# Reshaping a minibinder for a DUF370 protein

A phenylalanine juts from a helix of the target, a DUF370 domain-containing protein from an unclassified Geomicrobium, near a largely hydrophobic strand. All structures and binding effects here are model predictions, not experimental findings.

Target sequence, possibly a single domain: MFLHLGGYAVIQSKDVVAILNYDEEDTSLHTDNFLAHVPKEDVVHISEEGTKSVVITDTKVFYSPISSVTLKRRAVQGHDSLHEEDDPV

Starting 93-residue minibinder: SILQLYVNAKDENGNPAPWPSIEFYENGEIIARLFPDSELEPLSSIDFDEEPDENGRYKITLTDKKGRTVTLPAREYFENFLKELTEDAKAKQ

Folding the sequences together gives this model.
């Protein structure tokens, strides 16, 4: 199942470990400290402006312009549309 | 500031919400969602491996009030992040 992170960035939703909220006016000190420790080679910037969430996978950390609430909803919609409940035709 | 750990609420029909998550709150705002890909009751513990596996992954074990467990893989920097969140929450109790 695929999750669209904005721009042309697409990952598998099963690979998502966590999604962090990001808001420059209200960013947690824990979040700032975490991001400062992510190696540059693991970071993927999807957009230079308007980061609203940080998506953490097993291998990469994505700065996404899409809010965490929206990403969660997208994952659910894509999940449902692929017959995750295994209903046959 | 108080960090809290939650499991997704059920949907309007009492069924598990799709893609359940565990939420960390600080000052009433969600700061992080974890996706253990399993429905859990409110957590009773979070345990962190001391050593990584051969692929550099740490195992974070979530245990709910019913004794069910689920694991999340984590790179060192993410394990440290979650350790800080859980230690801060304990210090506020």
């Amino acid at each position: 199942m695929f999750l669209h992170l904005g721009g042309y960035a697409v990952i598998q939703s099963k690979d998502v470990v966590a999604i962090l909220n990001y808001d420059e006016e209200d960013t947690s000190l824990h979040t700032d400290n975490f991001l400062a420790h992510v190696p540059k080679e693991d970071v993927v910037h999807i957009s230079e402006e308007g980061t609203k969430s940080v998506v953490i996978t097993d291998t990469k950390v994505f700065y996404s312009p899409i809010s965490s609430v929206t990403l969660k909803r997208r994952a659910v919609q894509g999940h449902d549309s692929l017959h995750e409940e295994d209903d046959p035709v | 500031s108080i960090l809290q750990l939650y499991v997704n609420a059920k949907d309007e029909n009492g069924n598990p919400a799709p893609w359940p998550s565990i939420e960390f709150y600080e000052n009433g705002e969600i700061i992080a969602r974890l996706f253990p890909d399993s429905e859990l009751e409110p957590l009773s513990s979070i345990d962190f491996d001391e050593e990584p596996d051969e692929n550099g992954r740490y195992k974070i074990t979530l245990t709910d009030k019913k004794g069910r467990t689920v694991t999340l893989p984590a790179r060192e920097y993410f394990e440290n992040f979650l350790k800080e969140l859980t230690e801060d929450a304990k210090a506020k109790q």

Each mutant is made from the best design so far, the incumbent, and compared with it. Residues are the binder's unless marked as the target's.

## p.Phe35Asn

Briefly: p.Phe35Asn and predicted binding? Impairs it. In its loop, Phe35 lies against target Val16, Ala18, Ile19 and Lys72 and makes backbone hydrogen bonds with target Val17. Asn35 holds no lasting contact, and the binder moves. A small amide probably cannot replace the ring on this greasy surface.

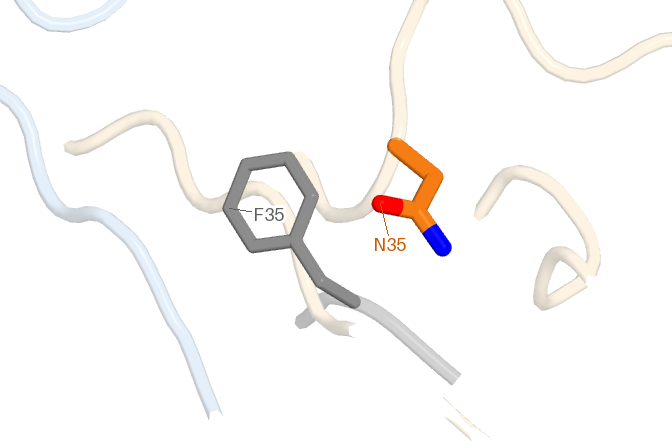
Close-up of p.Phe35Asn, old binder overlaid on the new pose, with old side chains gray, new ones orange and target residues blue, though none is near enough to appear here. Only one of the repeated predictions is pictured each time, with dashes for its possible hydrogen bonds; the text goes by what most predictions agree on, which may be fewer bonds.

## p.Trp19Phe and p.Tyr77Gly

Would p.Trp19Phe with p.Tyr77Gly strengthen the binder's grip? No, the predicted grip weakens. Loop residue Trp19 covers target Val16, Lys72 and Ala75, whereas Phe19 reaches only target Val76. Helical Tyr77 meets target Phe34, Val38, Pro39 and Val61 and hydrogen-bonds to target Asp42; glycine merely grazes that phenylalanine. Either loss of bulk could be responsible.

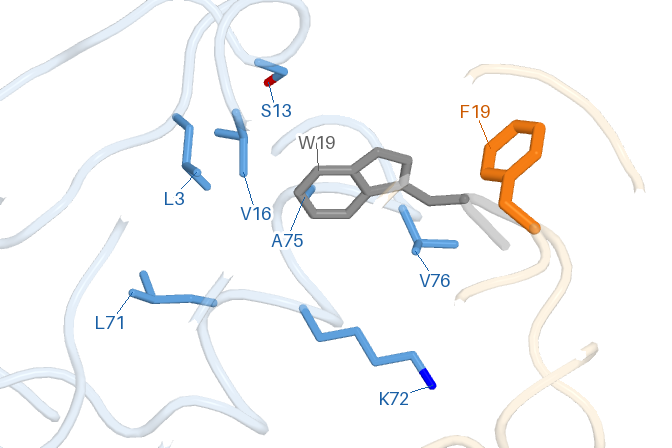
The p.Trp19Phe site with target Val16, Lys72, Ala75 and Val76.

## p.Lys66Asn and p.Pro73Thr

Is p.Lys66Asn with p.Pro73Thr an improvement or a regression? A predicted regression. Loop position 66 engages the target with neither side chain. Strand residue Pro73 brushes target Val17 and Asp58, and threonine loses even that. Such marginal contacts do not explain the result.

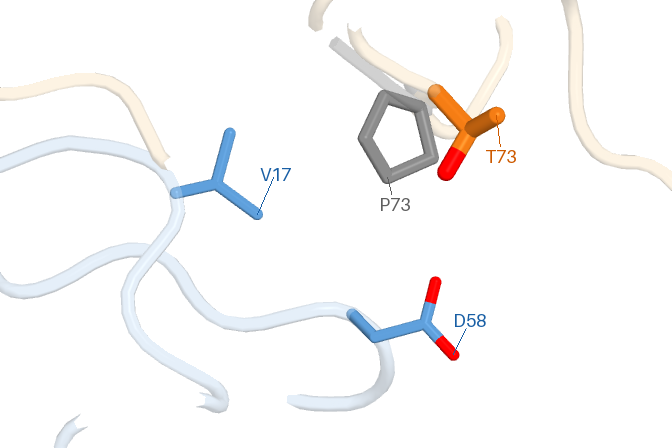
The p.Pro73Thr site with target Val17 and Asp58.

## p.Arg75Glu

What does p.Arg75Glu do to predicted binding? Impairs it severely. Loop residue Arg75 forms a salt bridge with target Asp42, while glutamate only skims target Asp58. A negative charge near these aspartates is probably repelled.

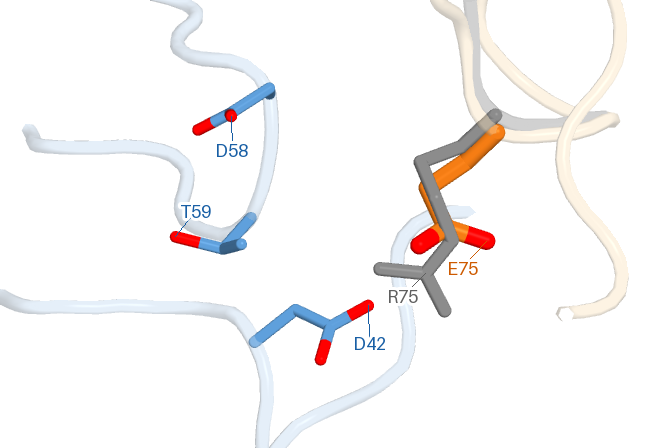
The p.Arg75Glu site with target Asp42, Asp58 and Thr59.

## p.Glu84Met

Would p.Glu84Met tighten the hold? No, predicted binding stays roughly where it is. Helical Glu84 lightly touches target His30 and Asn33. Methionine settles against the histidine, but this seems to add little, and the change is dropped.

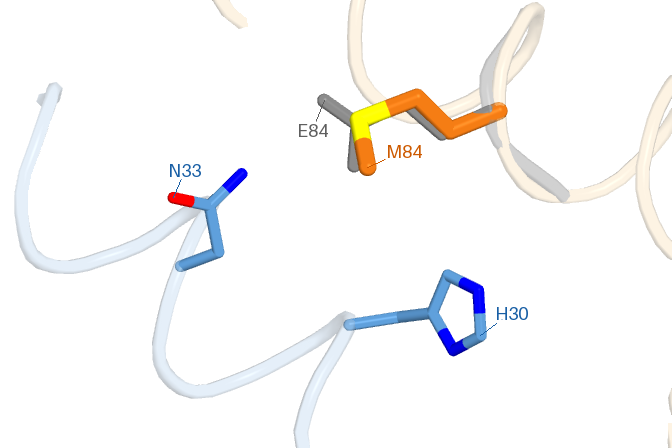
The p.Glu84Met site with target His30 and Asn33.

## p.Leu3Ile and p.Lys66Asn

Does p.Leu3Ile with p.Lys66Asn gain or lose ground? It gains in predicted binding and becomes the incumbent. Ile3, in the first strand, grazes target His30 just as leucine does, and Asn66 remains unengaged. Isoleucine generally suits strands, but the contacts offer no explanation, and neither change can be credited alone.

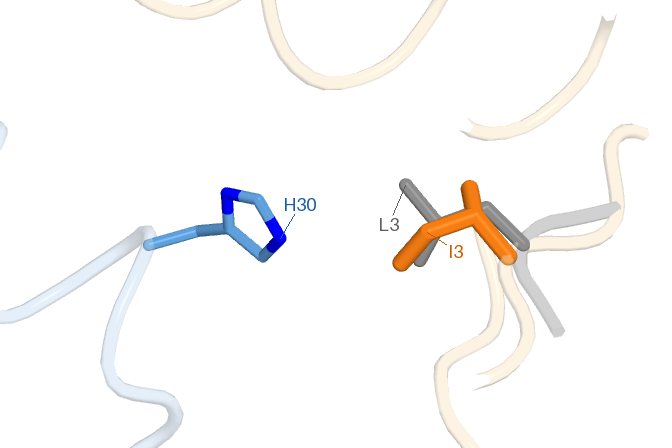
The p.Leu3Ile site with target His30.

## p.Pro73Thr

Briefly: p.Pro73Thr alone and predicted binding? No real effect. Proline brushes target Val17 and Asp58, threonine only the latter. The position appears peripheral, and the incumbent keeps Pro73.

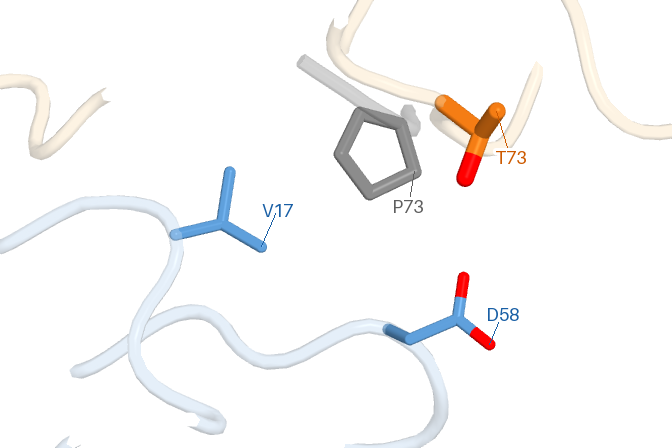
The p.Pro73Thr change beside target Val17 and Asp58.

## p.Arg33Tyr and p.Phe35Asn

Would p.Arg33Tyr with p.Phe35Asn strengthen the grip? Yes, predicted binding strengthens, and both changes are carried forward. Strand residue Arg33 pairs its backbone with target Ile19 and hydrogen-bonds to target Ser68, but sits near the like-charged target Lys72. That contact network disappears, as does the hold of Phe35 around target Val17; neither replacement keeps a steady contact.

The binder instead repositions, with Gln4 taking over from Ile31 in backbone pairing with target Asn21. The first strand now runs along the target's strand. Since p.Phe35Asn alone hurts the starting design, the gain plausibly comes from this new arrangement as a whole.

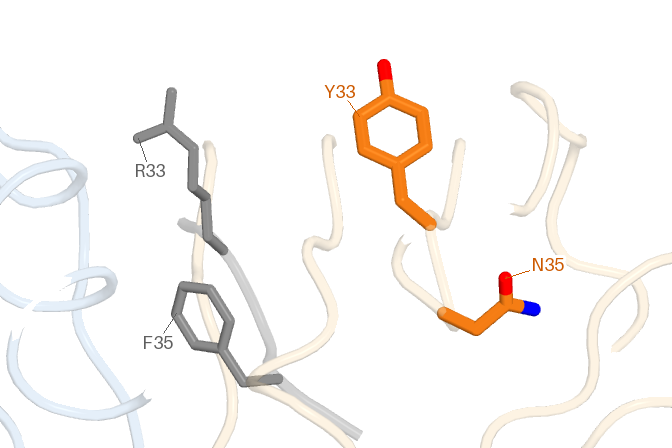
Close-up of p.Arg33Tyr and p.Phe35Asn, old binder overlaid on the new pose, with no target residue in range.

## p.Tyr6Asn

Is p.Tyr6Asn a step forward or back? A large step back in predicted binding. In the first strand, Tyr6 bonds to the backbone of target Ile19 and rests against target Ser68, Val69 and Lys72. Asparagine keeps the backbone pairing and the lysine contact but loses the rest, suggesting that the ring's coverage matters.

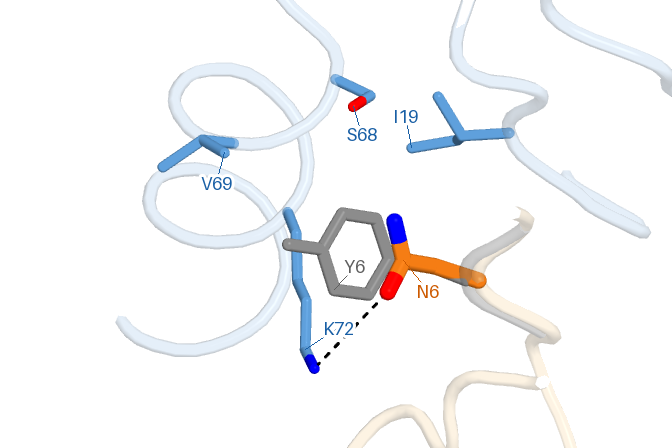
The p.Tyr6Asn site with target Ile19, Ser68, Val69 and Lys72.

## p.Trp19Gln and p.Glu84Leu

How do p.Trp19Gln and p.Glu84Leu affect predicted binding? They impair it greatly. Trp19 now spans target Val16, Ile19, Lys72, Ala75 and Val76, while glutamine hardly reaches the lysine. Leu84, like glutamate, only skims target His30 and Asn33. The lost tryptophan is the likelier cause, although the changes come together.

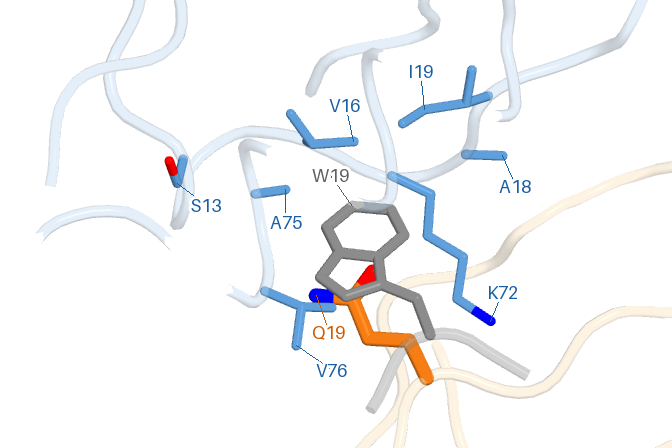
The p.Trp19Gln site with target Val16, Ile19, Lys72, Ala75 and Val76.

## p.Tyr77Leu

Would p.Tyr77Leu firm up the grip? Yes, predicted binding improves, making this mutant the incumbent. Tyr77 here contacts target Phe34 and Ile56 and hydrogen-bonds to the backbone of target Thr57. Leucine gives up that bond and nestles among target Phe34, His37 and Val38, while Phe78 gains contact with the same phenylalanine. A compact hydrophobic side chain seems to fit this helical face better.

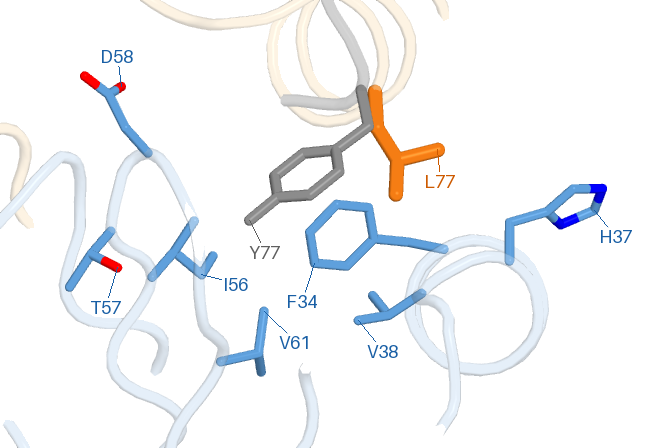
The p.Tyr77Leu site with target Phe34, His37, Val38, Ile56 and Thr57.

## p.Asn8Gln and p.Phe81Gly

Is p.Asn8Gln with p.Phe81Gly an improvement or a regression? A severe predicted regression. Loop residue Asn8 hydrogen-bonds to the backbone of target Val16 and Val17, and helical Phe81 covers target His30, Thr31 and Phe34. The mutant cannot be placed reliably on the target, so its contacts are unknown. Glutamine may be too long, or glycine may leave a cavity and loosen the helix.

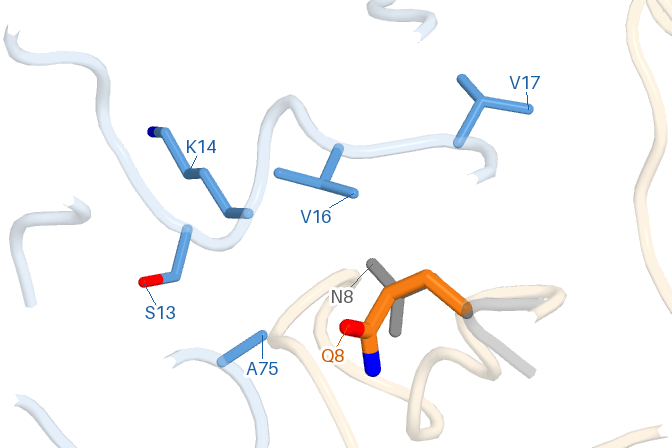
The p.Asn8Gln site with target Ser13, Lys14, Val16 and Val17.

## p.Ile3Gln and p.Tyr6Phe

Briefly: p.Ile3Gln plus p.Tyr6Phe and predicted binding? Little effect, so neither is kept. Glutamine trades the contact of Ile3 with target Ser28 for hydrogen bonds to target Thr31 and the backbone of target Asn21. Phe6 preserves the tyrosine's contacts, which suggests the hydroxyl is dispensable.

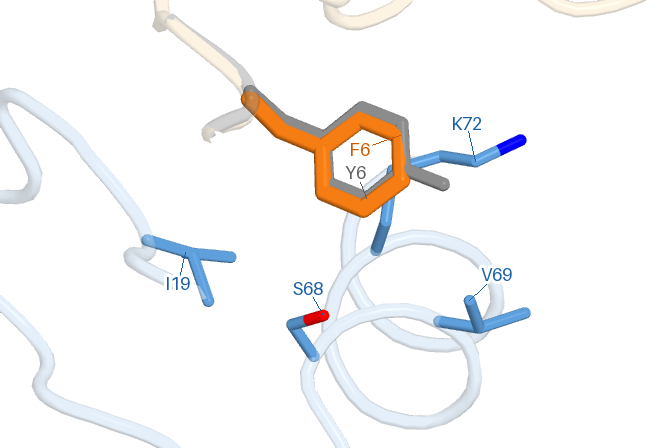
The p.Tyr6Phe site with target Ile19, Ser68, Val69 and Lys72.

## p.Ile2Thr

Would p.Ile2Thr strengthen binding? No, the prediction hardly moves, and Ile2 stays. Neither side chain at this strand position holds on to the target, which probably explains the indifference.

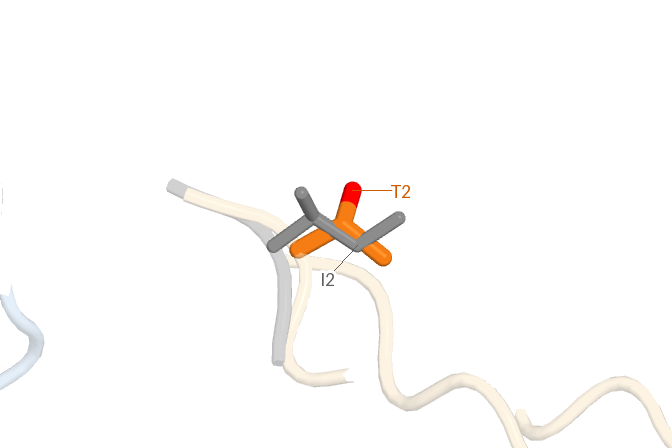
The p.Ile2Thr site, with no target residue in range.

## p.Trp19Leu

Does p.Trp19Leu fare better or worse than the incumbent? Far worse in predicted binding. Of the broad patch under tryptophan, leucine retains only target Val76. The binder slides, and Gln4 loses its pairing with target Asn21. Hydrophobicity alone appears insufficient without the large, flat ring.

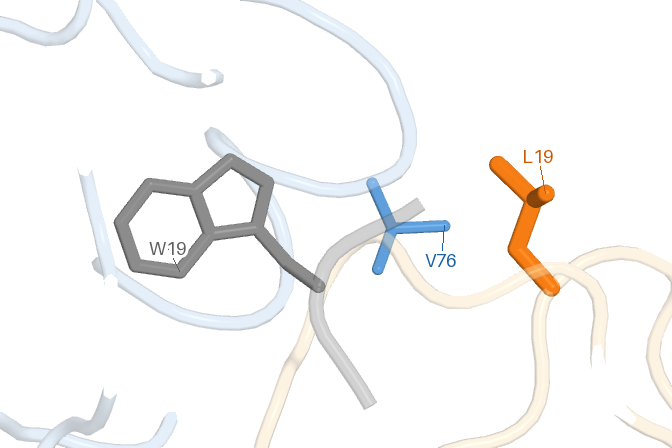
The p.Trp19Leu site with target Val76, old binder overlaid on the new pose.

## p.Leu5Tyr and p.Asp37Tyr

What do p.Leu5Tyr and p.Asp37Tyr do to predicted binding? They impair it sharply. Strand residue Leu5 sits against target Leu20, and loop residue Asp37 forms a salt bridge with target Lys72. Neither tyrosine keeps a contact, and the binder docks differently. Crowding along the strand or the lost charge pair could be to blame.

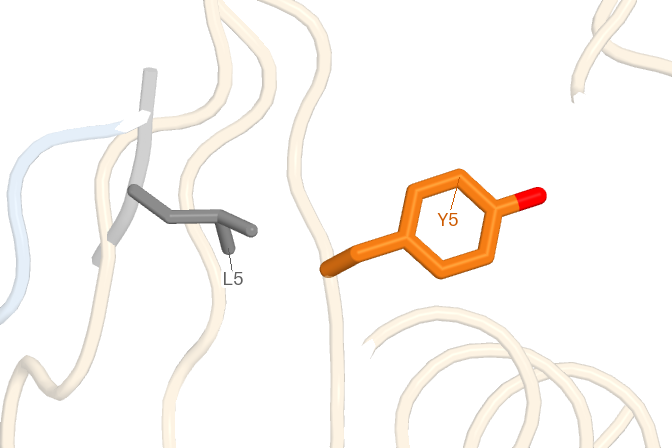
The p.Leu5Tyr site, old binder overlaid on the new pose, with no target residue in range.

## p.Ser1Phe and p.Leu85His

Would p.Ser1Phe with p.Leu85His improve the hold? No, it is predicted to weaken. The terminal residue goes from brushing target Asp26 to brushing target Asn21. Helical His85 keeps the leucine's contact with target His30 and adds a hydrogen bond to target Ser28, but Ile3 loses touch with that serine. These exchanges do not clearly explain the decline.

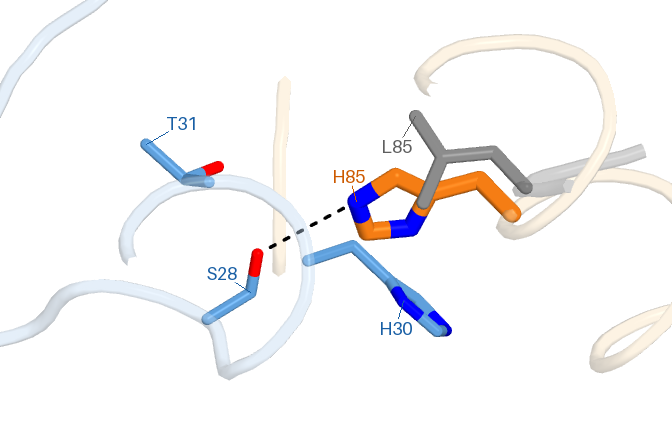
The p.Leu85His site with target Ser28, His30 and Thr31.

## What this target wants

The best design carries p.Leu3Ile, p.Arg33Tyr, p.Phe35Asn, p.Lys66Asn and p.Tyr77Leu. Its predicted binding is far better than the starting design's, with a confidently modelled interface.

Final sequence: SIIQLYVNAKDENGNPAPWPSIEFYENGEIIAYLNPDSELEPLSSIDFDEEPDENGRYKITLTDKNGRTVTLPARELFENFLKELTEDAKAKQ

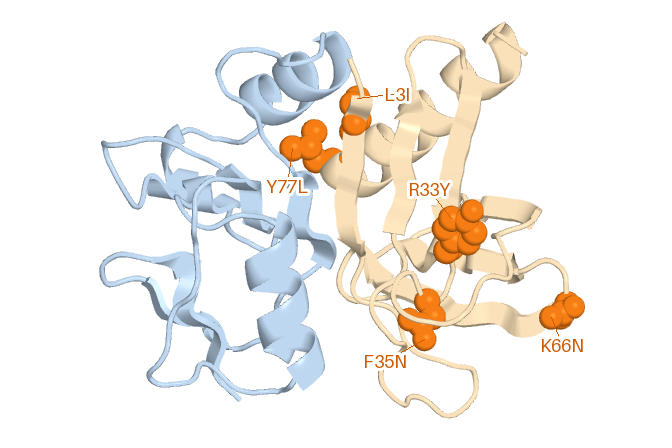
The final complex, target pale blue and binder pale orange, with side chains that differ from the start as orange spheres.

The predictions favor a binder strand paired along the target's, with Gln4, Tyr6 and Asn8 bonding to the backbone of target Asn21, Ile19 and Val17, and Leu5 against target Leu20. They favor an aromatic ring at position 6 and tryptophan at 19, both by target Lys72, which Asp37 meets with an opposite charge.

On the binder's helix, the preferred design gathers hydrophobic Leu77, Phe78 and Phe81 around target Phe34, with Leu85 and Asp88 at target His30. Arg57 and Arg75 face target Asp58. Positions 2, 73 and 84 look more tolerant.

The predictions argue against shrinking the rings at 6 and 19 or putting an acid at 75. Glycine at 77 or 81, glutamine at 8 and tyrosine at 5 or 37 are also suspect, though each is tried only alongside another change.